The starting design was an antibody Fv set against helices of a Chryseobacterium protein, annotated as a chromosomal replication initiator DnaA C-terminal domain-containing protein. All structures and outcomes here were predicted from modeled complexes, not measured.

Target: MSDKSSVLKKVKKIVSTEVGITGAELVSQCRKQEFVYARMIFTCICNKRFGITQKEIAEYLKLKQPMISLYLSNTVKDLQHNERFRRKYNACYDRLNKLEEFHDKIEARNRILSK

Starting design: VH: QVQLVQSGAEVKKPGASVKVSCKASGYTFTRYDMVWVRQAPGQGLEWMGDLMVFFGITFYSENFKGRVTMTRDTSTSTVYMELSSLRSEDTAVYYCARAYPSLKRFTHWGQGTLVTVSS VL: DIQMTQSPSSLSASVGDRVTITCQASQDISKYLSWYQQKPGKAPKLLIYYADRLEDGVPSRFSGSGSGQDYTLTISSLQPEDFATYYCLQSYDTTSTFGQGTKLEIK

Structure prediction before any mutation:
Amino acid sequence: MSDKSSVLKKVKKIVSTEVGITGAELVSQCRKQEFVYARMIFTCICNKRFGITQKEIAEYLKLKQPMISLYLSNTVKDLQHNERFRRKYNACYDRLNKLEEFHDKIEARNRILSK
Amino acid sequence: QVQLVQSGAEVKKPGASVKVSCKASGYTFTRYDMVWVRQAPGQGLEWMGDLMVFFGITFYSENFKGRVTMTRDTSTSTVYMELSSLRSEDTAVYYCARAYPSLKRFTHWGQGTLVTVSS
Amino acid sequence: DIQMTQSPSSLSASVGDRVTITCQASQDISKYLSWYQQKPGKAPKLLIYYADRLEDGVPSRFSGSGSGQDYTLTISSLQPEDFATYYCLQSYDTTSTFGQGTKLEIK
Repeated sequence: MSDKSSVLKKVKKIVSTEVGITGAELVSQCRKQEFVYARMIFTCICNKRFGITQKEIAEYLKLKQPMISLYLSNTVKDLQHNERFRRKYNACYDRLNKLEEFHDKIEARNRILSK
Repeated sequence: QVQLVQSGAEVKKPGASVKVSCKASGYTFTRYDMVWVRQAPGQGLEWMGDLMVFFGITFYSENFKGRVTMTRDTSTSTVYMELSSLRSEDTAVYYCARAYPSLKRFTHWGQGTLVTVSS
Repeated sequence: DIQMTQSPSSLSASVGDRVTITCQASQDISKYLSWYQQKPGKAPKLLIYYADRLEDGVPSRFSGSGSGQDYTLTISSLQPEDFATYYCLQSYDTTSTFGQGTKLEIK
């Protein structure tokens, strides 16, 4: 699906920017904590917000599916207890919300203009 | 249009509980957080707590910890605030507001719900 | 919880005046501070977030500044509709705290 590929690329760009790493570092096998946090945020947003399956995320990140499941469960824990992780997650989520709000405003204006 | 519509005014006796609802429309309910703020007559604003709507995770003011519970029902796009062990000092207007998660911008507010606690 | 000290508690001013209102936090809140306007019988309205960012649709005569523990709201030229109560809000981490408010009255 071209929609899924486009979503994966968009989320990768947003998350890598907010965490302060490259897109290549995000999809790497490196286990530095910042890279792991970026992959966790990426995974959660793709799966929970955009409905991309754990299998599809595992294929994109070149990880085994049990790691994706672990990322999802650890994200909830870190949202409750880890300030640094929570701030980065929320920044990514807000960036996506602002993009959707902008798209919605443009779409509404276009509907009015097409009358 | 983003709208938050709260349940109607309530009169309660000391020791009772109250549950105020806040129904959201005009946006994707789970994409934003919800905050509850109250204001006693002639007094300032008092933050009660935040709800991360998607996950159901809550953060409460220490002044209300143990007495307040915030929940949501994603199927009806509704957030609830329940305050127990009511006292006369809990007489206030209770507001819900939509919050951006990152910077806690309370951009859209409900109309307010007056809760009166009297014997 | 982080304490917020807002001053002054009340202020009288004339249309066209420049007004400043201050908030001091009990610890460094790293610009996680916002300003709200409230008129009697109405819900609060967001003016400024992240210390100095103007919310969409808010007139440019409103501005915010500050860092660390000390923050200021400025109204550069008061209009009749600006007479209201103003609140700061810290939202540094999981909890938030309003200042006690500043009532801005017509002189």

Numbering runs sequentially along each chain, without an antibody scheme. Heavy-chain CDR-H2 placed F55 on a hydrophobic patch formed by target C44, V76, L79 and Y89. CDR-H1 and CDR-H3 followed a polar stretch from target N90 to E101, while the light chain met target E83, R86 and R87. This design was the first reference, the running best from which each mutant was made.

## Mutant 1: heavy-chain R31Q and Y32E

Heavy-chain R31 had touched target R49, N97 and E100, while heavy-chain Y32 lay against target N97 and hydrogen-bonded to E101. The mutant ranked far worse. It could not be placed reliably, though a glutamate near target E101 would plausibly be repelled.

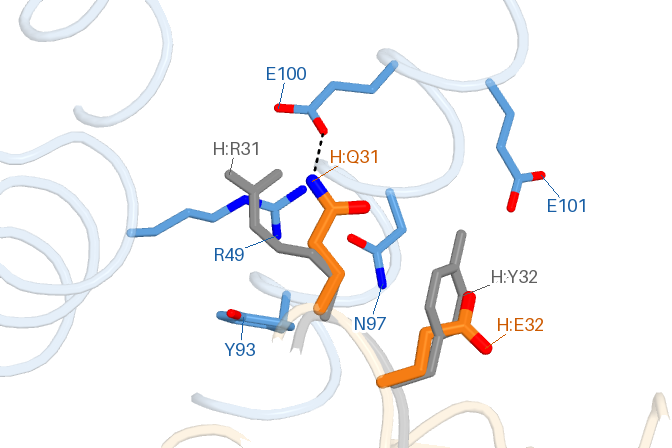
Heavy-chain R31Q and Y32E near target R49, N97 and E101, with old side chains gray, new ones orange and target residues blue. Only one of the repeated predictions is pictured each time, with dashes for its possible hydrogen bonds; the description keeps to bonds found in a majority of the models.

## Mutant 2: heavy-chain F59Y, light-chain D56N

The phenylalanine had rested on target R86, and the aspartate had grazed target K105. These changes were expected to hurt. The tyrosine hydrogen-bonded to the backbone of target L79 instead, and the asparagine made no lasting contact. Losing the ring's packing against R86 may have mattered.

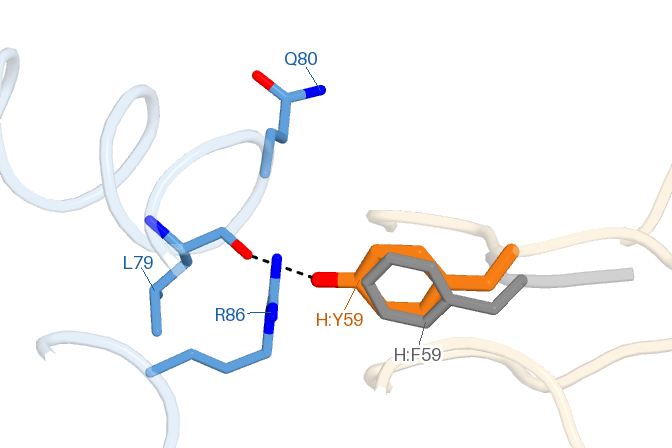
Heavy-chain F59Y near target L79, Q80 and R86.

## Mutant 3: heavy-chain F54M and K104S

Heavy-chain F54 had leaned on target K48, whereas heavy-chain K104 had no stable contact. The ranking was essentially unchanged. Methionine kept the packing and serine stayed free, suggesting that target K48 did not require an aromatic partner.

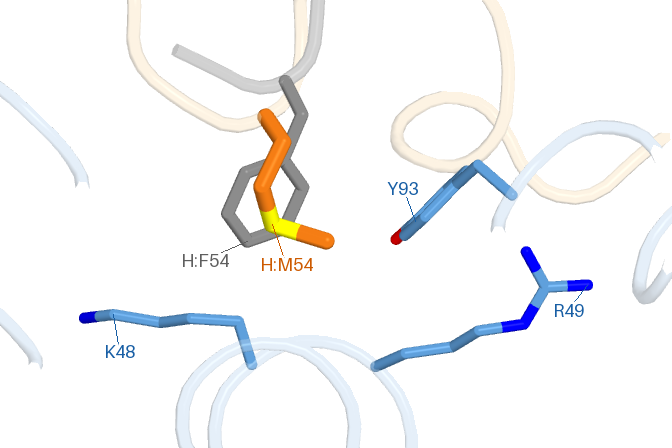
Heavy-chain F54M near target K48, R49 and Y93.

## Mutant 4: heavy-chain Y100G, light-chain T94Y

Heavy-chain Y100 had covered target D94 and E101, hydrogen-bonding to the latter, and light-chain T94 had brushed target R86. The pair ranked worse. Glycine scarcely reached target D94, a loss that probably outweighed the new tyrosine's contacts with target R86 and N90.

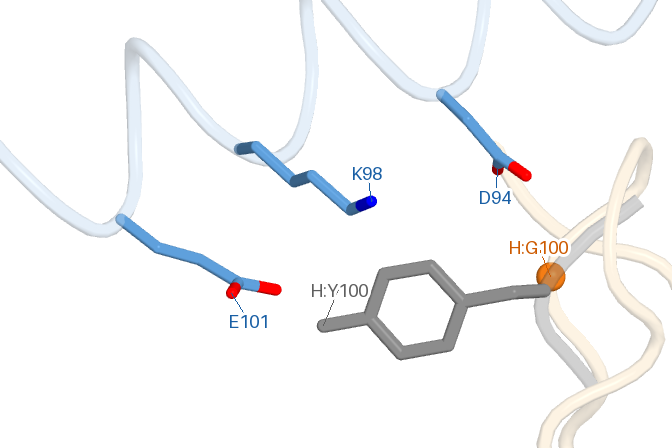
Heavy-chain Y100G near target D94, K98 and E101.

## Mutant 5: heavy-chain R98K and P101Y

The arginine had formed a salt bridge with target E101, and the proline sat against target N90 and D94. This mutant ranked worse. Lysine kept the bridge and tyrosine spanned target Y89, N90 and Y93, so the contacts offered no clear explanation. Proline may have helped shape the loop.

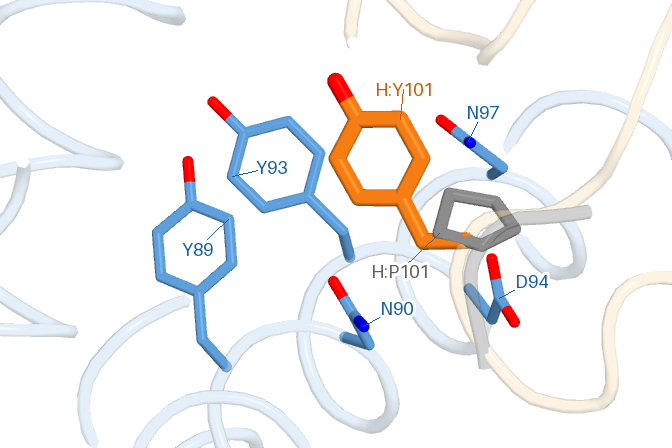
Heavy-chain P101Y near target Y89, N90, Y93 and D94.

## Mutant 6: heavy-chain Y32A and S102R

The tyrosine had engaged target N97 and E101, and the serine had nestled against target N90 and D94. Together the changes were expected to hurt greatly. No dependable pose emerged, but the missing ring or crowding by arginine could have been responsible.

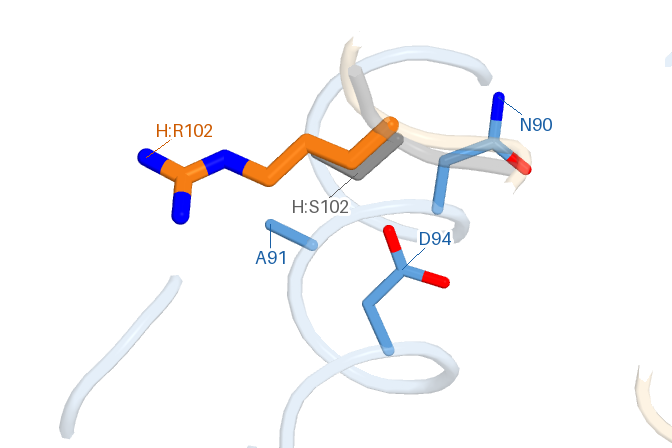
Heavy-chain S102R near target N90, A91 and D94.

## Mutant 7: heavy-chain R31Y and S102A

The arginine had bridged to target E100 while lying beside the like-charged target R49. The serine's backbone had bonded to target D94. The mutant ranked better and became the reference. Tyrosine kept the R49 packing and a backbone bond to target N97, while alanine preserved serine's contacts. Relief of repulsion probably outweighed the lost salt bridge.

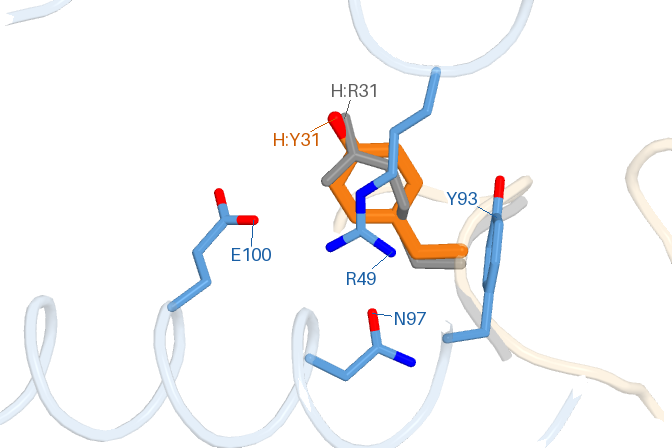
Heavy-chain R31Y near target R49, N97 and E100.

## Mutant 8: heavy-chain Y32K and M52Y

Heavy-chain Y32 had hydrogen-bonded to target E101, and heavy-chain M52 had touched target L79. The result ranked worse, although lysine formed a salt bridge with E101 and the new tyrosine bonded to target N90. These polar gains may not have repaid the loss of aromatic and hydrophobic packing.

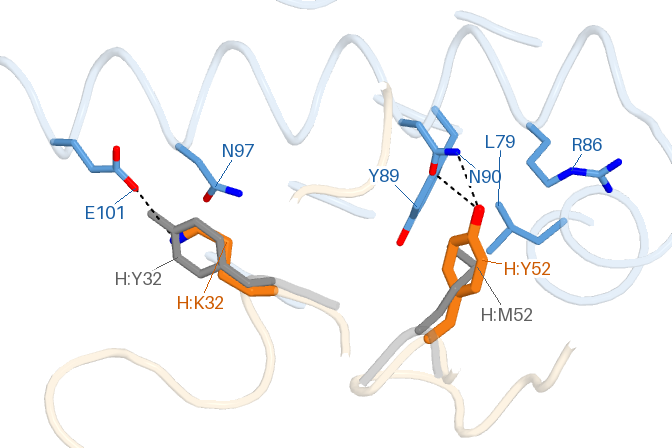
Heavy-chain M52Y and Y32K near target L79, N90, N97 and E101.

## Mutant 9: heavy-chain Y31F, light-chain Y92R

Heavy-chain Y31 had lain against target R49, and the backbone of light-chain Y92 had bonded to target R87. The ranking hardly moved. Phenylalanine kept R49 and added target Y93, suggesting that the ring mattered more than the hydroxyl. Arginine paired with target E83 but approached R87, perhaps offsetting attraction with repulsion.

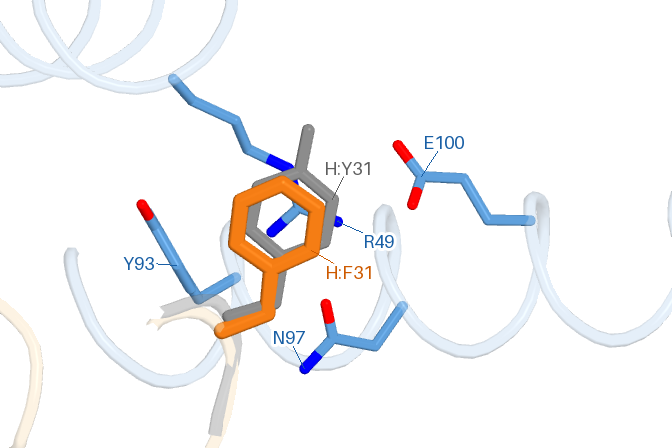
Heavy-chain Y31F near target R49, Y93 and N97.

## Mutant 10: heavy-chain P101Y, light-chain D93N

The proline had contacted target N90, and the aspartate had paired with target R86 close to the acidic E83. This combination ranked far worse. Tyrosine again spanned target Y89, N90 and Y93, while asparagine hydrogen-bonded to E83 and R86. Heavy-chain A102 lost its packing against target D94, hinting that replacing proline disturbed the loop.

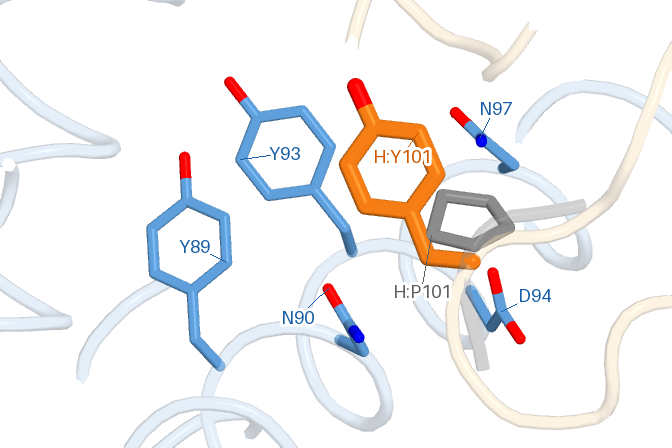
Heavy-chain P101Y near target Y89, N90, Y93 and D94.

## Mutant 11: heavy-chain F106L, light-chain D93S

The phenylalanine had made no stable target contact, while the aspartate sat by target E83 and R86. The changes were expected to help, and both entered the reference. Serine only skimmed target E83 and R87, leucine stayed off the target, and light-chain Y92 gained packing against R87. Removing an acid beside E83 may have helped, though an indirect effect of leucine could not be excluded.

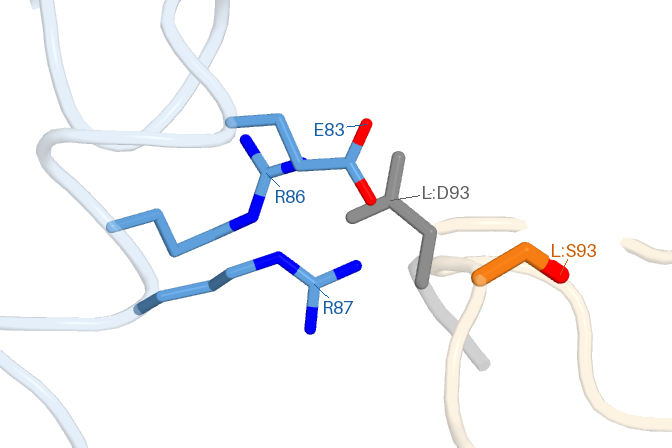
Light-chain D93S near target E83, R86 and R87.

## Mutant 12: heavy-chain F54L and A102S

The phenylalanine had pressed against target K48, and the alanine against target N90 and D94. The mutant ranked level with the reference, which was kept. Leucine made only glancing contacts and serine matched alanine's, so both positions appeared to tolerate modest changes.

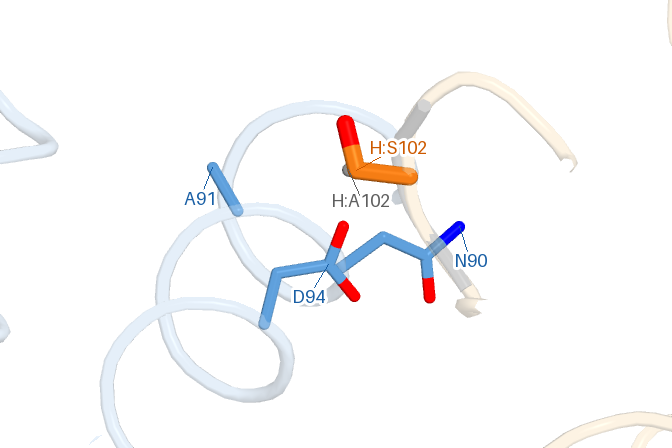
Heavy-chain A102S near target N90, A91 and D94.

## Mutant 13: heavy-chain F54M and F59W

These phenylalanines had rested on target K48 and R86, respectively. The pair ranked better and was carried forward. Both contacts survived, heavy-chain F55 also reached K48, and heavy-chain Y31 bonded to the backbone of target R49. Since F54M had appeared in a neutral mutant, tryptophan's broader face against arginine was the likelier contributor, although it was never tested alone.

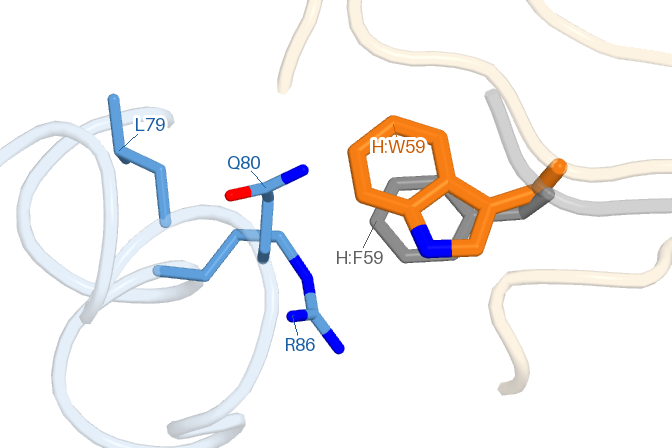
Heavy-chain F59W near target L79, Q80 and R86.

## Mutant 14: heavy-chain R98H and P101T

The arginine had paired with target E101, and the proline lay on target N90 and Y93. The mutant ranked far worse. Threonine hydrogen-bonded to target N90 and D94, but histidine lost the salt bridge and heavy-chain L103 lost its backbone bond to D94. Both charge pairing and loop shape may have suffered.

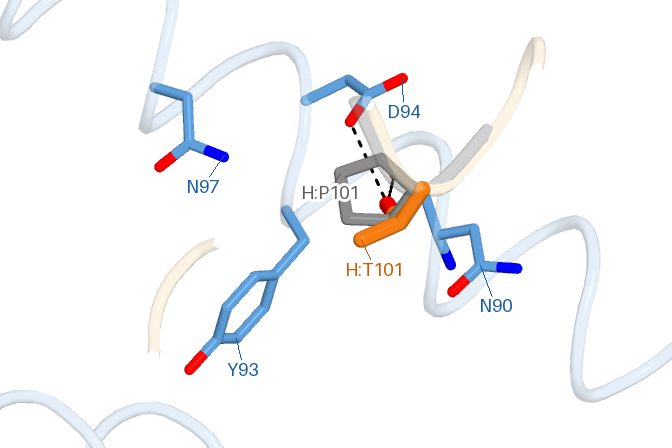
Heavy-chain P101T near target N90, Y93 and D94.

## Mutant 15: heavy-chain Y31R and F55Y

The tyrosine had covered target R49 and Y93, and the phenylalanine had touched target C44, K48, V76 and L79. The changes were expected to hurt. Arginine regained target E100 but again put positive charge beside R49. The new tyrosine retained only V76 and L79, perhaps because its hydroxyl suited the hydrophobic patch poorly.

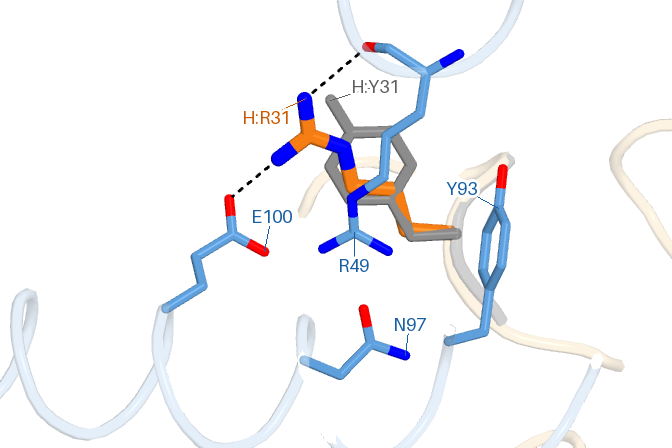
Heavy-chain Y31R near target R49, Y93 and E100.

## Mutant 16: heavy-chain Y31R and A102S

The tyrosine had packed against target R49 and Y93, and the alanine against target N90 and D94. Restoring both starting residues ranked worse. Serine kept alanine's contacts, whereas arginine bridged to target E100, lost Y93 and faced R49's like charge. With A102S tolerated in mutant 12, arginine was the probable cause.

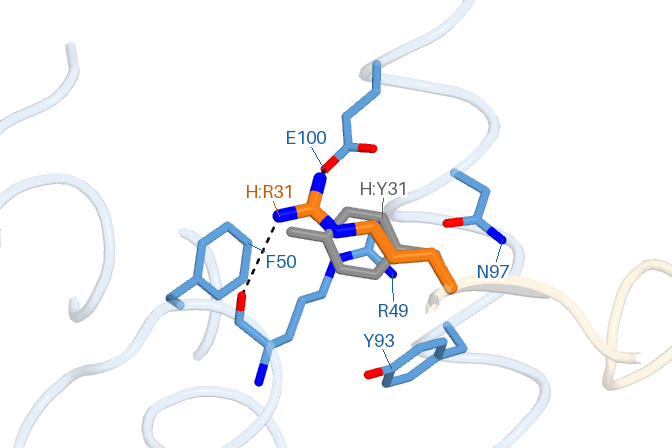
Heavy-chain Y31R near target R49, F50, Y93 and E100.

## The resulting design

Mutant 13 was the best overall, ranking far better than the start with a confidently predicted interface. It carried heavy-chain R31Y, F54M, F59W, S102A and F106L, plus light-chain D93S.

Final design: VH: QVQLVQSGAEVKKPGASVKVSCKASGYTFTYYDMVWVRQAPGQGLEWMGDLMVMFGITWYSENFKGRVTMTRDTSTSTVYMELSSLRSEDTAVYYCARAYPALKRLTHWGQGTLVTVSS VL: DIQMTQSPSSLSASVGDRVTITCQASQDISKYLSWYQQKPGKAPKLLIYYADRLEDGVPSRFSGSGSGQDYTLTISSLQPEDFATYYCLQSYSTTSTFGQGTKLEIK

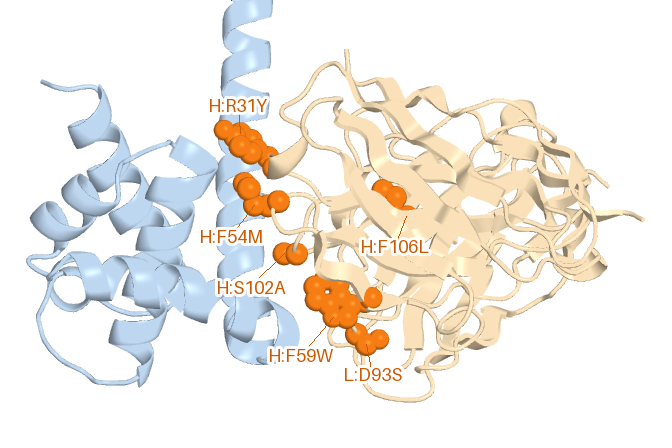
The final complex, with the target pale blue, the binder pale orange and the changed side chains as orange spheres.

Because changes came in pairs, single-position preferences remained inferences. The predictions favored uncharged aromatics against the target's arginines: tyrosine or phenylalanine at heavy-chain 31 for R49, and tryptophan at heavy-chain 59 for R86. They also favored hydrophobic heavy-chain M52 and F55 around target L79, with some freedom among nonpolar residues at heavy-chain 54.

Along the polar stretch, they favored heavy-chain Y32, R98 and Y100 around target E101, and heavy-chain P101 followed by alanine or serine against target N90 and D94. A small, neutral serine suited light-chain 93. The changes to avoid were positive charge beside target R49, loss of the side chains holding target E101, added hydroxyls at heavy-chain 55 or 59, replacement of heavy-chain P101, and bulk at heavy-chain 102.